User: The target is a bacterial DUF4936 domain-containing protein: MPDSDTSLTSRGQKTAFIWYHADAQLIDVLQTWVGQMGQTLNIPSRLMVRSQPERTTFMEIYEASGSIGLEDILESIERNAAKQPWFAQLQSSRKAEIFVEVQAQATPSAS
The starting binder is a nanobody: QVQLQESGGGLVQAGGSLRLSCAASGNIGSLPAVGWYRQAPGKEREFVAAIYRRGNTNYADSVKGRFTISRDNAKNTVYLQMNSLKPEDTAVYYCASDLLEYWGQGTQVTVSS

Predicted starting complex, target first:
């Protein structure tokens, strides 16, 4: 359940993950797209890919420090993606999720 | 659809201050983001600052601590307060919403030494 509430982790890193399926021939154009979005948004960005025999999966990753409104940024990314020449070549919808990093020491065992 | 209009540019000496305004034709508080970008002669357009629907802000490193973005929903206006101006801040400044979808015409800021 993605949540933009910052009361528990207001300074924690938020990361947006956008994943979808597309032909591997799109690697270069999607990498350029993600880089341009990171520059325009002033946030770190990267593209990851997983190749399987039946399909290729892409994951766009956008990272923000706790004060940045990544949910609102994500809305703008998706509107811009819908205008791109590669958009019609995707083999699935784009699925977007935002996660907040959980601190490693939050629940130590009492045994 | 929201239209944006920039104002407040001008000539100012280094170390001085200037406040830019971005007036919106619609409810500016409903936009996911409103930002300022700038383009100096012979250079690429670069991000300056953004304010998001929830009130969070984002600044380029080159302007952090000197510039402040703010929003007045009652006036449908976003402001960029620019303090401690440097000659390298000289550029045409553009207000944009949805991160690049709606753009104003730009306002010139010139910082003389």
């Amino acid at each position: 359940m993605p949540d933009s509430d910052t009361s528990l982790t207001s300074r924690g890193q938020k990361t947006a993950f956008i994943w979808y399926h597309a032909d591997a021939q799109l690697i270069d154009v999607l990498q350029t797209w993600v880089g341009q979005m990171g520059q325009t948004l002033n946030i770190p960005s990267r593209l990851m890919v997983r190749s399987q025999p039946e399909r290729t999966t892409f994951m766009e990753i956008y990272e923000a420090s706790g004060s940045i409104g990544l949910e609102d940024i994500l809305e703008s990314i998706e509107r811009n993606a819908a205008k791109q020449p590669w958009f019609a070549q995707l083999q699935s919808s784009r699925k977007a999720e935002i996660f907040v990093e959980v601190q490693a020491q939050a629940t130590p065992s009492a045994s | 659809q929201v239209q944006l209009q920039e104002s407040g540019g001008g000539l100012v000496q280094a170390g001085g201050s200037l406040r830019l305004s971005c007036a919106a034709s619609g409810n500016i508080g409903s936009l996911p983001a409103v930002g300022w970008y700038r383009q100096a002669p012979g250079k690429e357009r670069e991000f300056v600052a953004a304010i998001y629907r929830r009130g969070n802000t984002n600044y380029a490193d080159s302007v952090k601590g000197r510039f402040t973005i703010s929003r007045d929903n009652a006036k449908n206006t976003v402001y960029l307060q620019m303090n401690s101006l440097k000659p390298e801040d000289t550029a045409v400044y553009y207000c944009a919403s949805d991160l690049l979808e709606y753009w104003g015409q730009g306002t010139q800021v010139t910082v003389s030494s």
Where do they meet?

Advisor: On a largely helical target surface, where hydrophobic Leu41 and Ile73 lie among acidic Asp72 and Glu75 and basic Arg79 and Lys83. All structures and binding outcomes here are predictions from modeled complexes, not measurements. Numbering runs sequentially along each chain, without an antibody scheme.

User: In the binder's CDR3 loop, Asp98 and Glu101 form salt bridges with target Arg79 and Lys83, respectively. How would you describe the impact of Asp98Gln/Glu101Ser on binding?

Advisor: Negative, the predictions say. No reliable pose emerges, possibly because both charge pairs disappear.

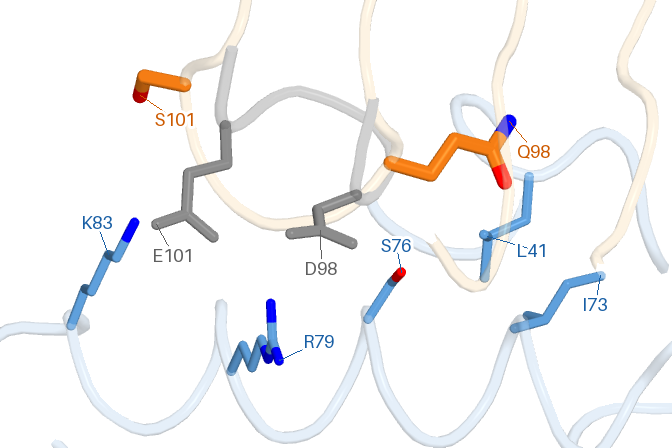
Asp98Gln/Glu101Ser on the earlier pose near target Arg79 and Lys83, with old side chains gray, new ones orange and target residues blue. In every panel, a dashed line is a polar contact in that particular model; the text counts only contacts that most of the models share.

User: In CDR2, Tyr52 rests against target Ile68, Gly69, Asp72 and Ile73, while Arg53 pairs with target Asp72 and Glu75. Suppose Tyr52Gln/Arg53Glu were introduced. What would happen?

Advisor: Binding is expected to weaken, and the binder's placement becomes uncertain. Losing the ring or putting an acid beside acids could each be responsible.

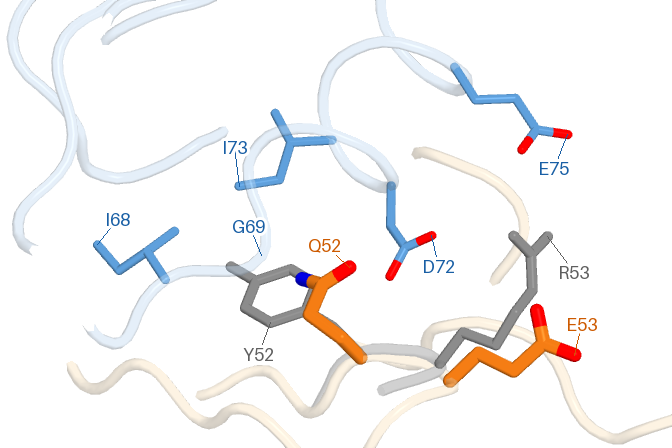
Tyr52Gln/Arg53Glu on the earlier pose, with target Asp72, Ile73 and Glu75.

User: Does Asp98Phe, replacing the acid paired with target Arg79, give the target a stronger partner?

Advisor: No, a weaker one is predicted, with no dependable pose. A bulky ring may be a poor replacement for a small acid. The start remains the best design so far.

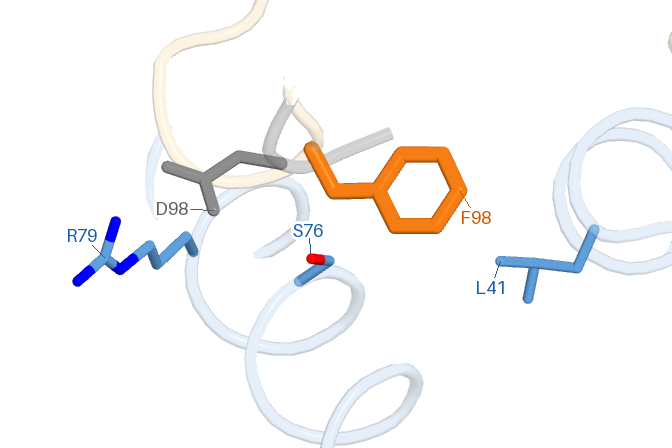
Asp98Phe on the earlier pose, with target Leu41, Ser76 and Arg79.

User: Ala33 in CDR1 makes no consistent contact, and Glu101 pairs with target Lys83. What is the impact of Ala33Asp/Glu101Asp?

Advisor: Positive, by prediction, so both substitutions carry forward. Asp33 hydrogen-bonds to target Ser76 and forms a salt bridge with target Arg79, while Asp101 keeps the lysine pairing. Binder Arg53 loses its bridge to target Asp72, and Arg54 gains one to target Glu75. The new Asp33 contacts are a plausible cause, but neither substitution is tested alone.

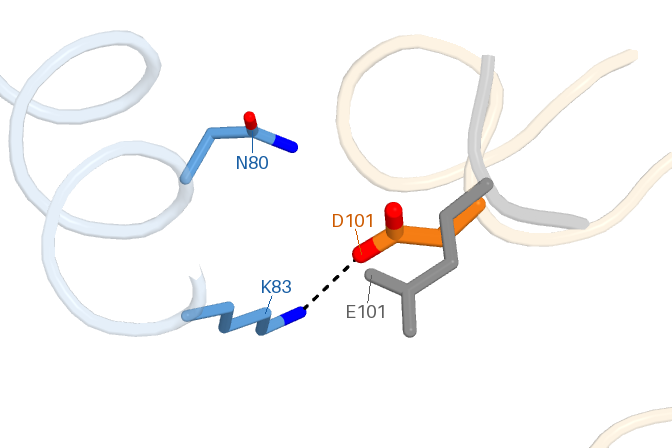
Glu101Asp with target Asn80 and Lys83, the old binder overlaid on the new pose.

User: Arg53 now lies against target Arg79, despite their like charges, and Arg54 bridges target Asp72 and Glu75. What would happen with Arg53Tyr/Arg54Tyr?

Advisor: Predicted binding would weaken sharply, leaving no convincing pose. Two neutral rings probably cannot replace the attraction to the target's acids.

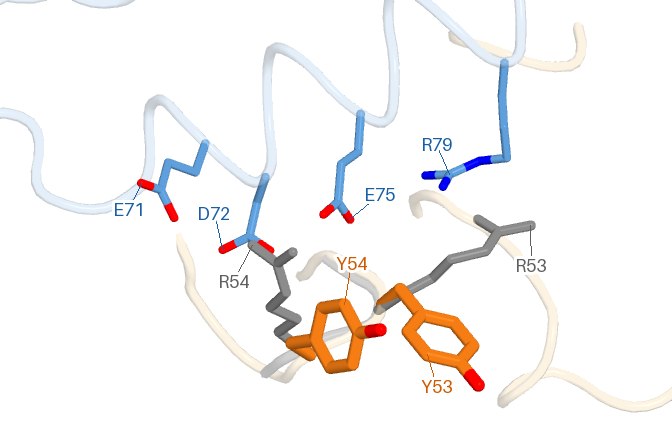
Arg53Tyr/Arg54Tyr on the earlier pose, with target Asp72, Glu75 and Arg79.

User: Tyr52 touches target Asp72 and Ile73. Does Tyr52Phe make a stronger partner than the best design so far?

Advisor: Yes, a stronger one is predicted, and Phe52 stays. It keeps both contacts and adds target Leu41. Without the hydroxyl, the ring probably sits more comfortably among hydrophobic side chains.

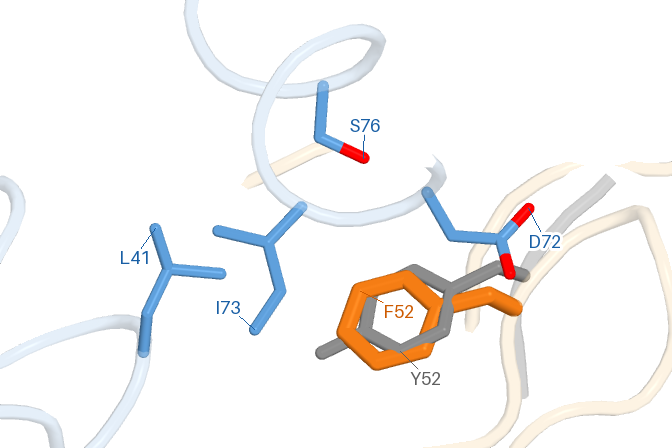
Tyr52Phe with target Leu41, Asp72, Ile73 and Ser76.

User: Asp33 engages target Ser76 and Arg79, and Leu100 leans on target Thr40. How does Asp33Asn/Leu100Phe affect binding?

Advisor: Very negatively, in the model. Asn33 keeps the hydrogen bond but loses the salt bridge, while Phe100 touches target Met37 and Thr40. Binder Phe52 also slips off target Leu41. The missing charge, the added bulk or both could be to blame.

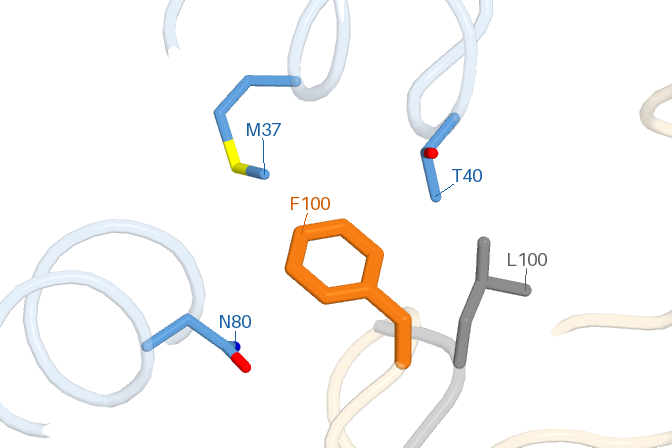
Leu100Phe with target Met37, Thr40 and Asn80.

User: Arg53 adjoins target Arg79, and Leu99 nestles among target Met37, Thr40, Leu41, Ser76 and Asn80. Suppose the candidate is Arg53Leu/Leu99Pro?

Advisor: Binding is expected to weaken greatly, and the complex cannot be modeled with confidence. Proline may sacrifice leucine's broad packing and distort CDR3, though its effect cannot be separated from that of Leu53.

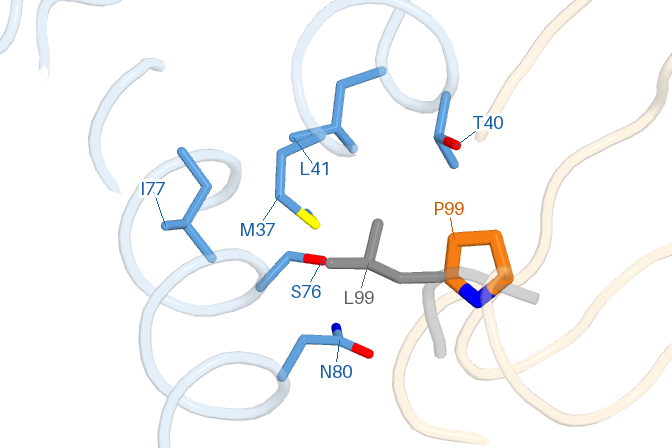
Leu99Pro with target Met37, Thr40, Leu41 and Ser76.

User: Does Arg53Gln/Arg54Asn, replacing the arginines that meet target Arg79, Asp72 and Glu75, yield a stronger partner?

Advisor: No, a far weaker one by prediction. The binder adopts a different pose, where neither new residue holds a steady contact. Polarity alone seems unable to replace this positively charged pair.

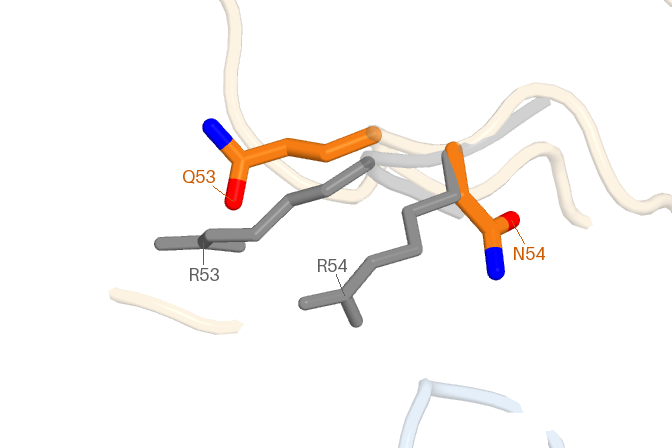
Arg53Gln/Arg54Asn, the old binder overlaid on the new pose, with no target residue near enough to draw.

User: Tyr59 only grazes target Asn42, as Asp98 does target Asn80. How would you describe the impact of Tyr59Phe/Asp98Ser?

Advisor: Negative, as computed. Phe59 has no consistent contact, and Ser98 makes a backbone hydrogen bond to target Asn80. These contacts do not explain the decline.

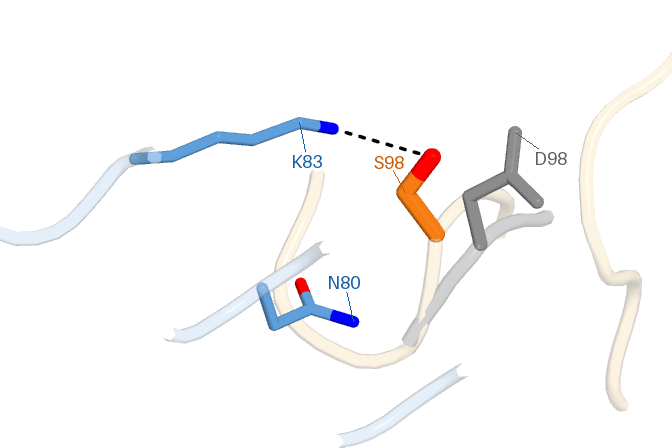
Asp98Ser with target Asn80 and Lys83.

User: Phe52 touches target Leu41, Asp72 and Ile73, and Asn56 hydrogen-bonds to that aspartate. What would Phe52Tyr/Asn56Leu do?

Advisor: Modeled binding would weaken. Tyr52 meets target Leu41, Ile73 and Ser76, while Leu56 lies against target Gly69 and Asp72 without the hydrogen bond. That loss and the restored hydroxyl may both cost something.

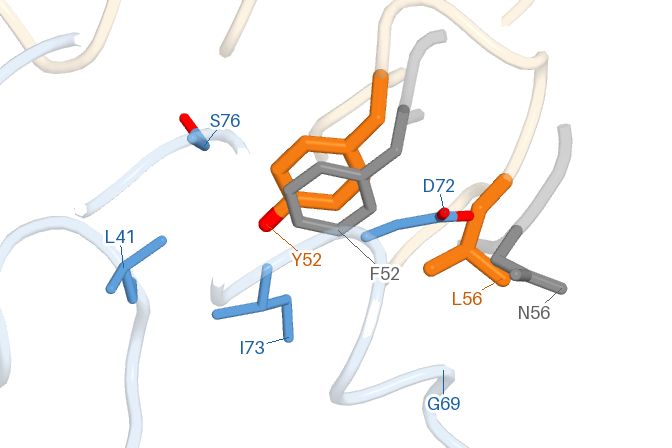
Phe52Tyr/Asn56Leu with target Leu41, Gly69, Asp72 and Ile73.

User: Does Asn56Ser, changing that same hydrogen-bond partner of target Asp72, make a stronger binder?

Advisor: Yes, according to the prediction, and it becomes the best design so far. Ser56 bonds to target Asp72 through both backbone and side chain, and Phe52 gains contact with target Ser76. The shorter polar residue may let the loop approach the acid more closely.

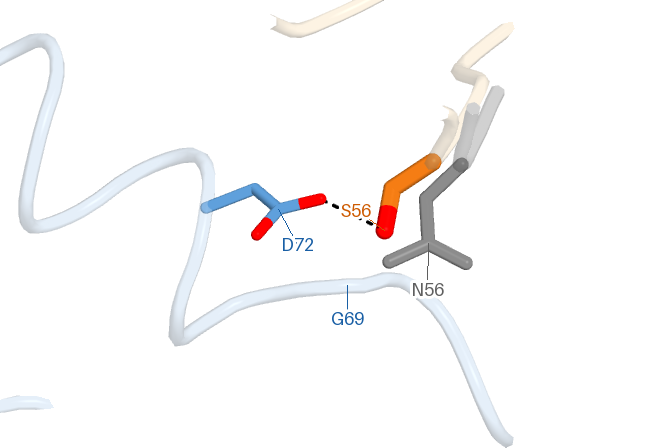
Asn56Ser with target Gly69 and Asp72.

User: With Phe52 against target Leu41, Asp72, Ile73 and Ser76, what is the impact of Phe52Tyr alone?

Advisor: Negative, the model suggests. Tyrosine loses target Ser76 while keeping the other contacts, again implying that the hydroxyl is unwelcome here.

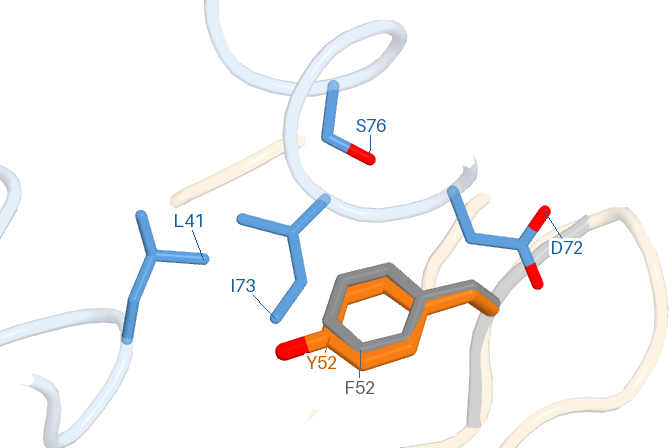
Phe52Tyr with target Leu41, Asp72, Ile73 and Ser76.

User: Arg54 rests on target Asp72 and pairs with target Glu75. Suppose Arg54His were introduced?

Advisor: Little change in binding is expected, so Arg54 stays. His54 hydrogen-bonds to target Glu75, and the backbones of binder residues 54 and 55 bond to target Asp72. These bonds may offset the lost salt bridge.

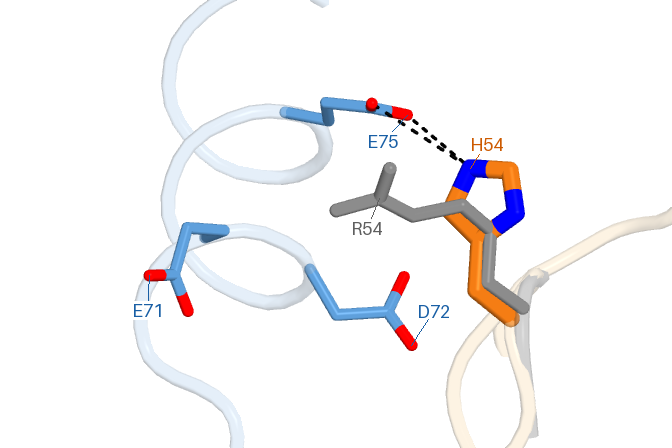
Arg54His with target Glu71, Asp72 and Glu75.

User: Gly55 just brushes target Asp72, and Leu100 sits against target Thr40. Does Gly55Arg/Leu100Gly give the target a stronger partner?

Advisor: Yes, a far stronger one is predicted, and both substitutions are kept. The backbones of Arg54 and Arg55 now bond to target Asp72. Gly100 hardly reaches target Thr40, but Leu99 gains target Ile77. Arginine may suit the acidic surroundings, and glycine may let CDR3 settle closer, though neither can be credited separately.

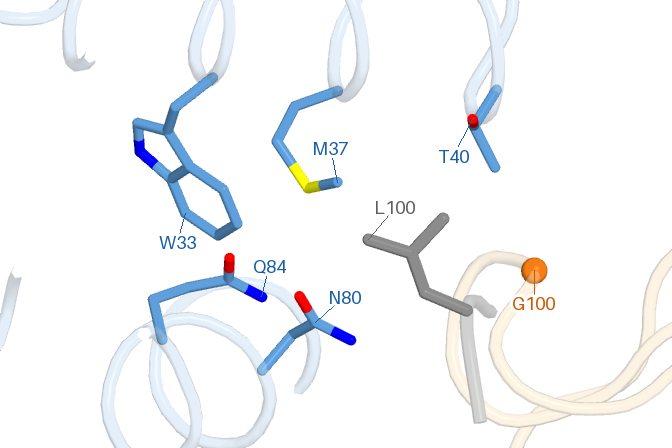
Leu100Gly with target Trp33, Met37, Thr40 and Asn80.

User: Asp33 bonds to target Ser76 and Arg79 but now lies near the like charge of target Asp72. How does Asp33Ile affect binding?

Advisor: Very negatively, by prediction. Ile33 loses both bonds and only skims target Leu41 and Ser76, while Ser56 loses its backbone bond to target Asp72. The aspartate's polar contacts apparently outweigh any repulsion.

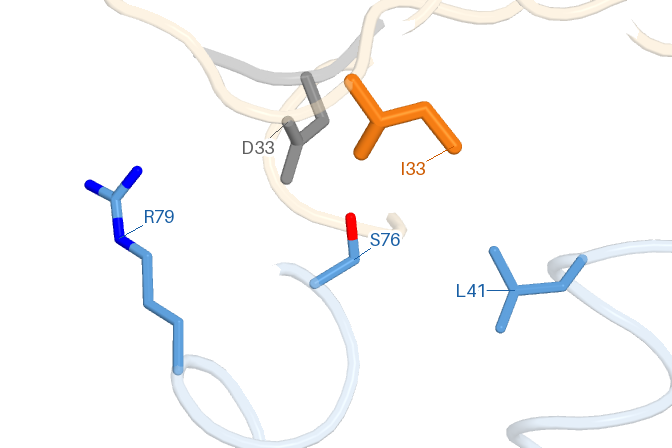
Asp33Ile with target Leu41, Ser76 and Arg79.

User: Asp98 makes a backbone hydrogen bond to target Asn80. What would happen with Asp98Tyr?

Advisor: Computed binding would weaken greatly, with no trustworthy pose. A backbone bond does not itself require aspartate, so the side chain may matter for the loop's shape or charge.

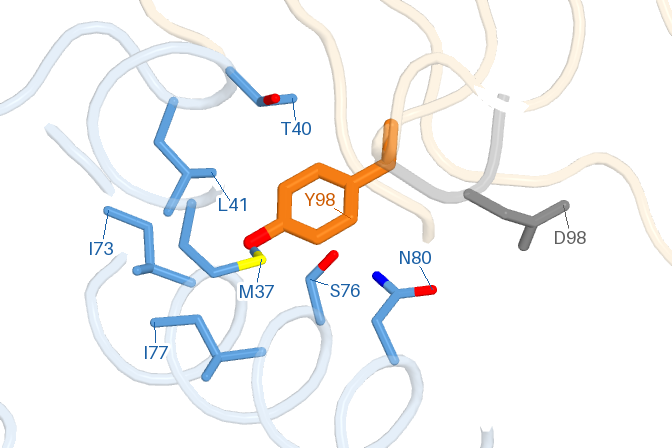
Asp98Tyr on the earlier pose, with target Leu41, Ser76, Ile77 and Asn80.

User: Which design is best overall?

Advisor: The one carrying Ala33Asp/Tyr52Phe/Gly55Arg/Asn56Ser/Leu100Gly/Glu101Asp. It is predicted to bind far better than the start, with a confidently modeled interface.
Its sequence is: QVQLQESGGGLVQAGGSLRLSCAASGNIGSLPDVGWYRQAPGKEREFVAAIFRRRSTNYADSVKGRFTISRDNAKNTVYLQMNSLKPEDTAVYYCASDLGDYWGQGTQVTVSS

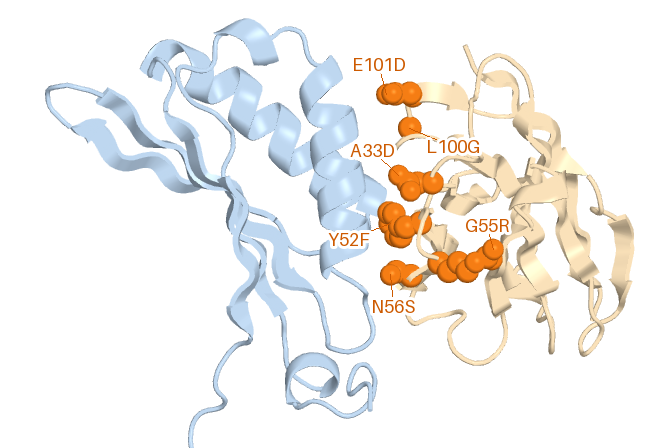
The whole final complex, target pale blue and binder pale orange, with side chains that differ from the start as orange spheres.

User: What does this target want from a binder?

Advisor: The predictions favor a hydrophobic center bordered by matched polar groups. Binder Phe52 and Leu99 together cover target Leu41, Ile73 and Ile77, supported by framework Tyr37 and Phe47 along target residues 40 to 42.

CDR2 grips target Asp72 through the backbone of residues 54 to 56, with small, polar serine favored at 56. Arginine or histidine at binder position 54 can engage target Glu75. Aspartates at binder positions 33 and 101 answer target Arg79 and Lys83, and Arg55 with Gly100 is favored as a pair.

In the binder, the predictions argue against tyrosine at 52, isoleucine at 33 and aromatic rings at 98, where every candidate replacing aspartate fares worse. Neutralizing both Arg53 and Arg54 is also disfavored. Asn33, Pro99 and Phe100 look risky too, though each appears only alongside another substitution.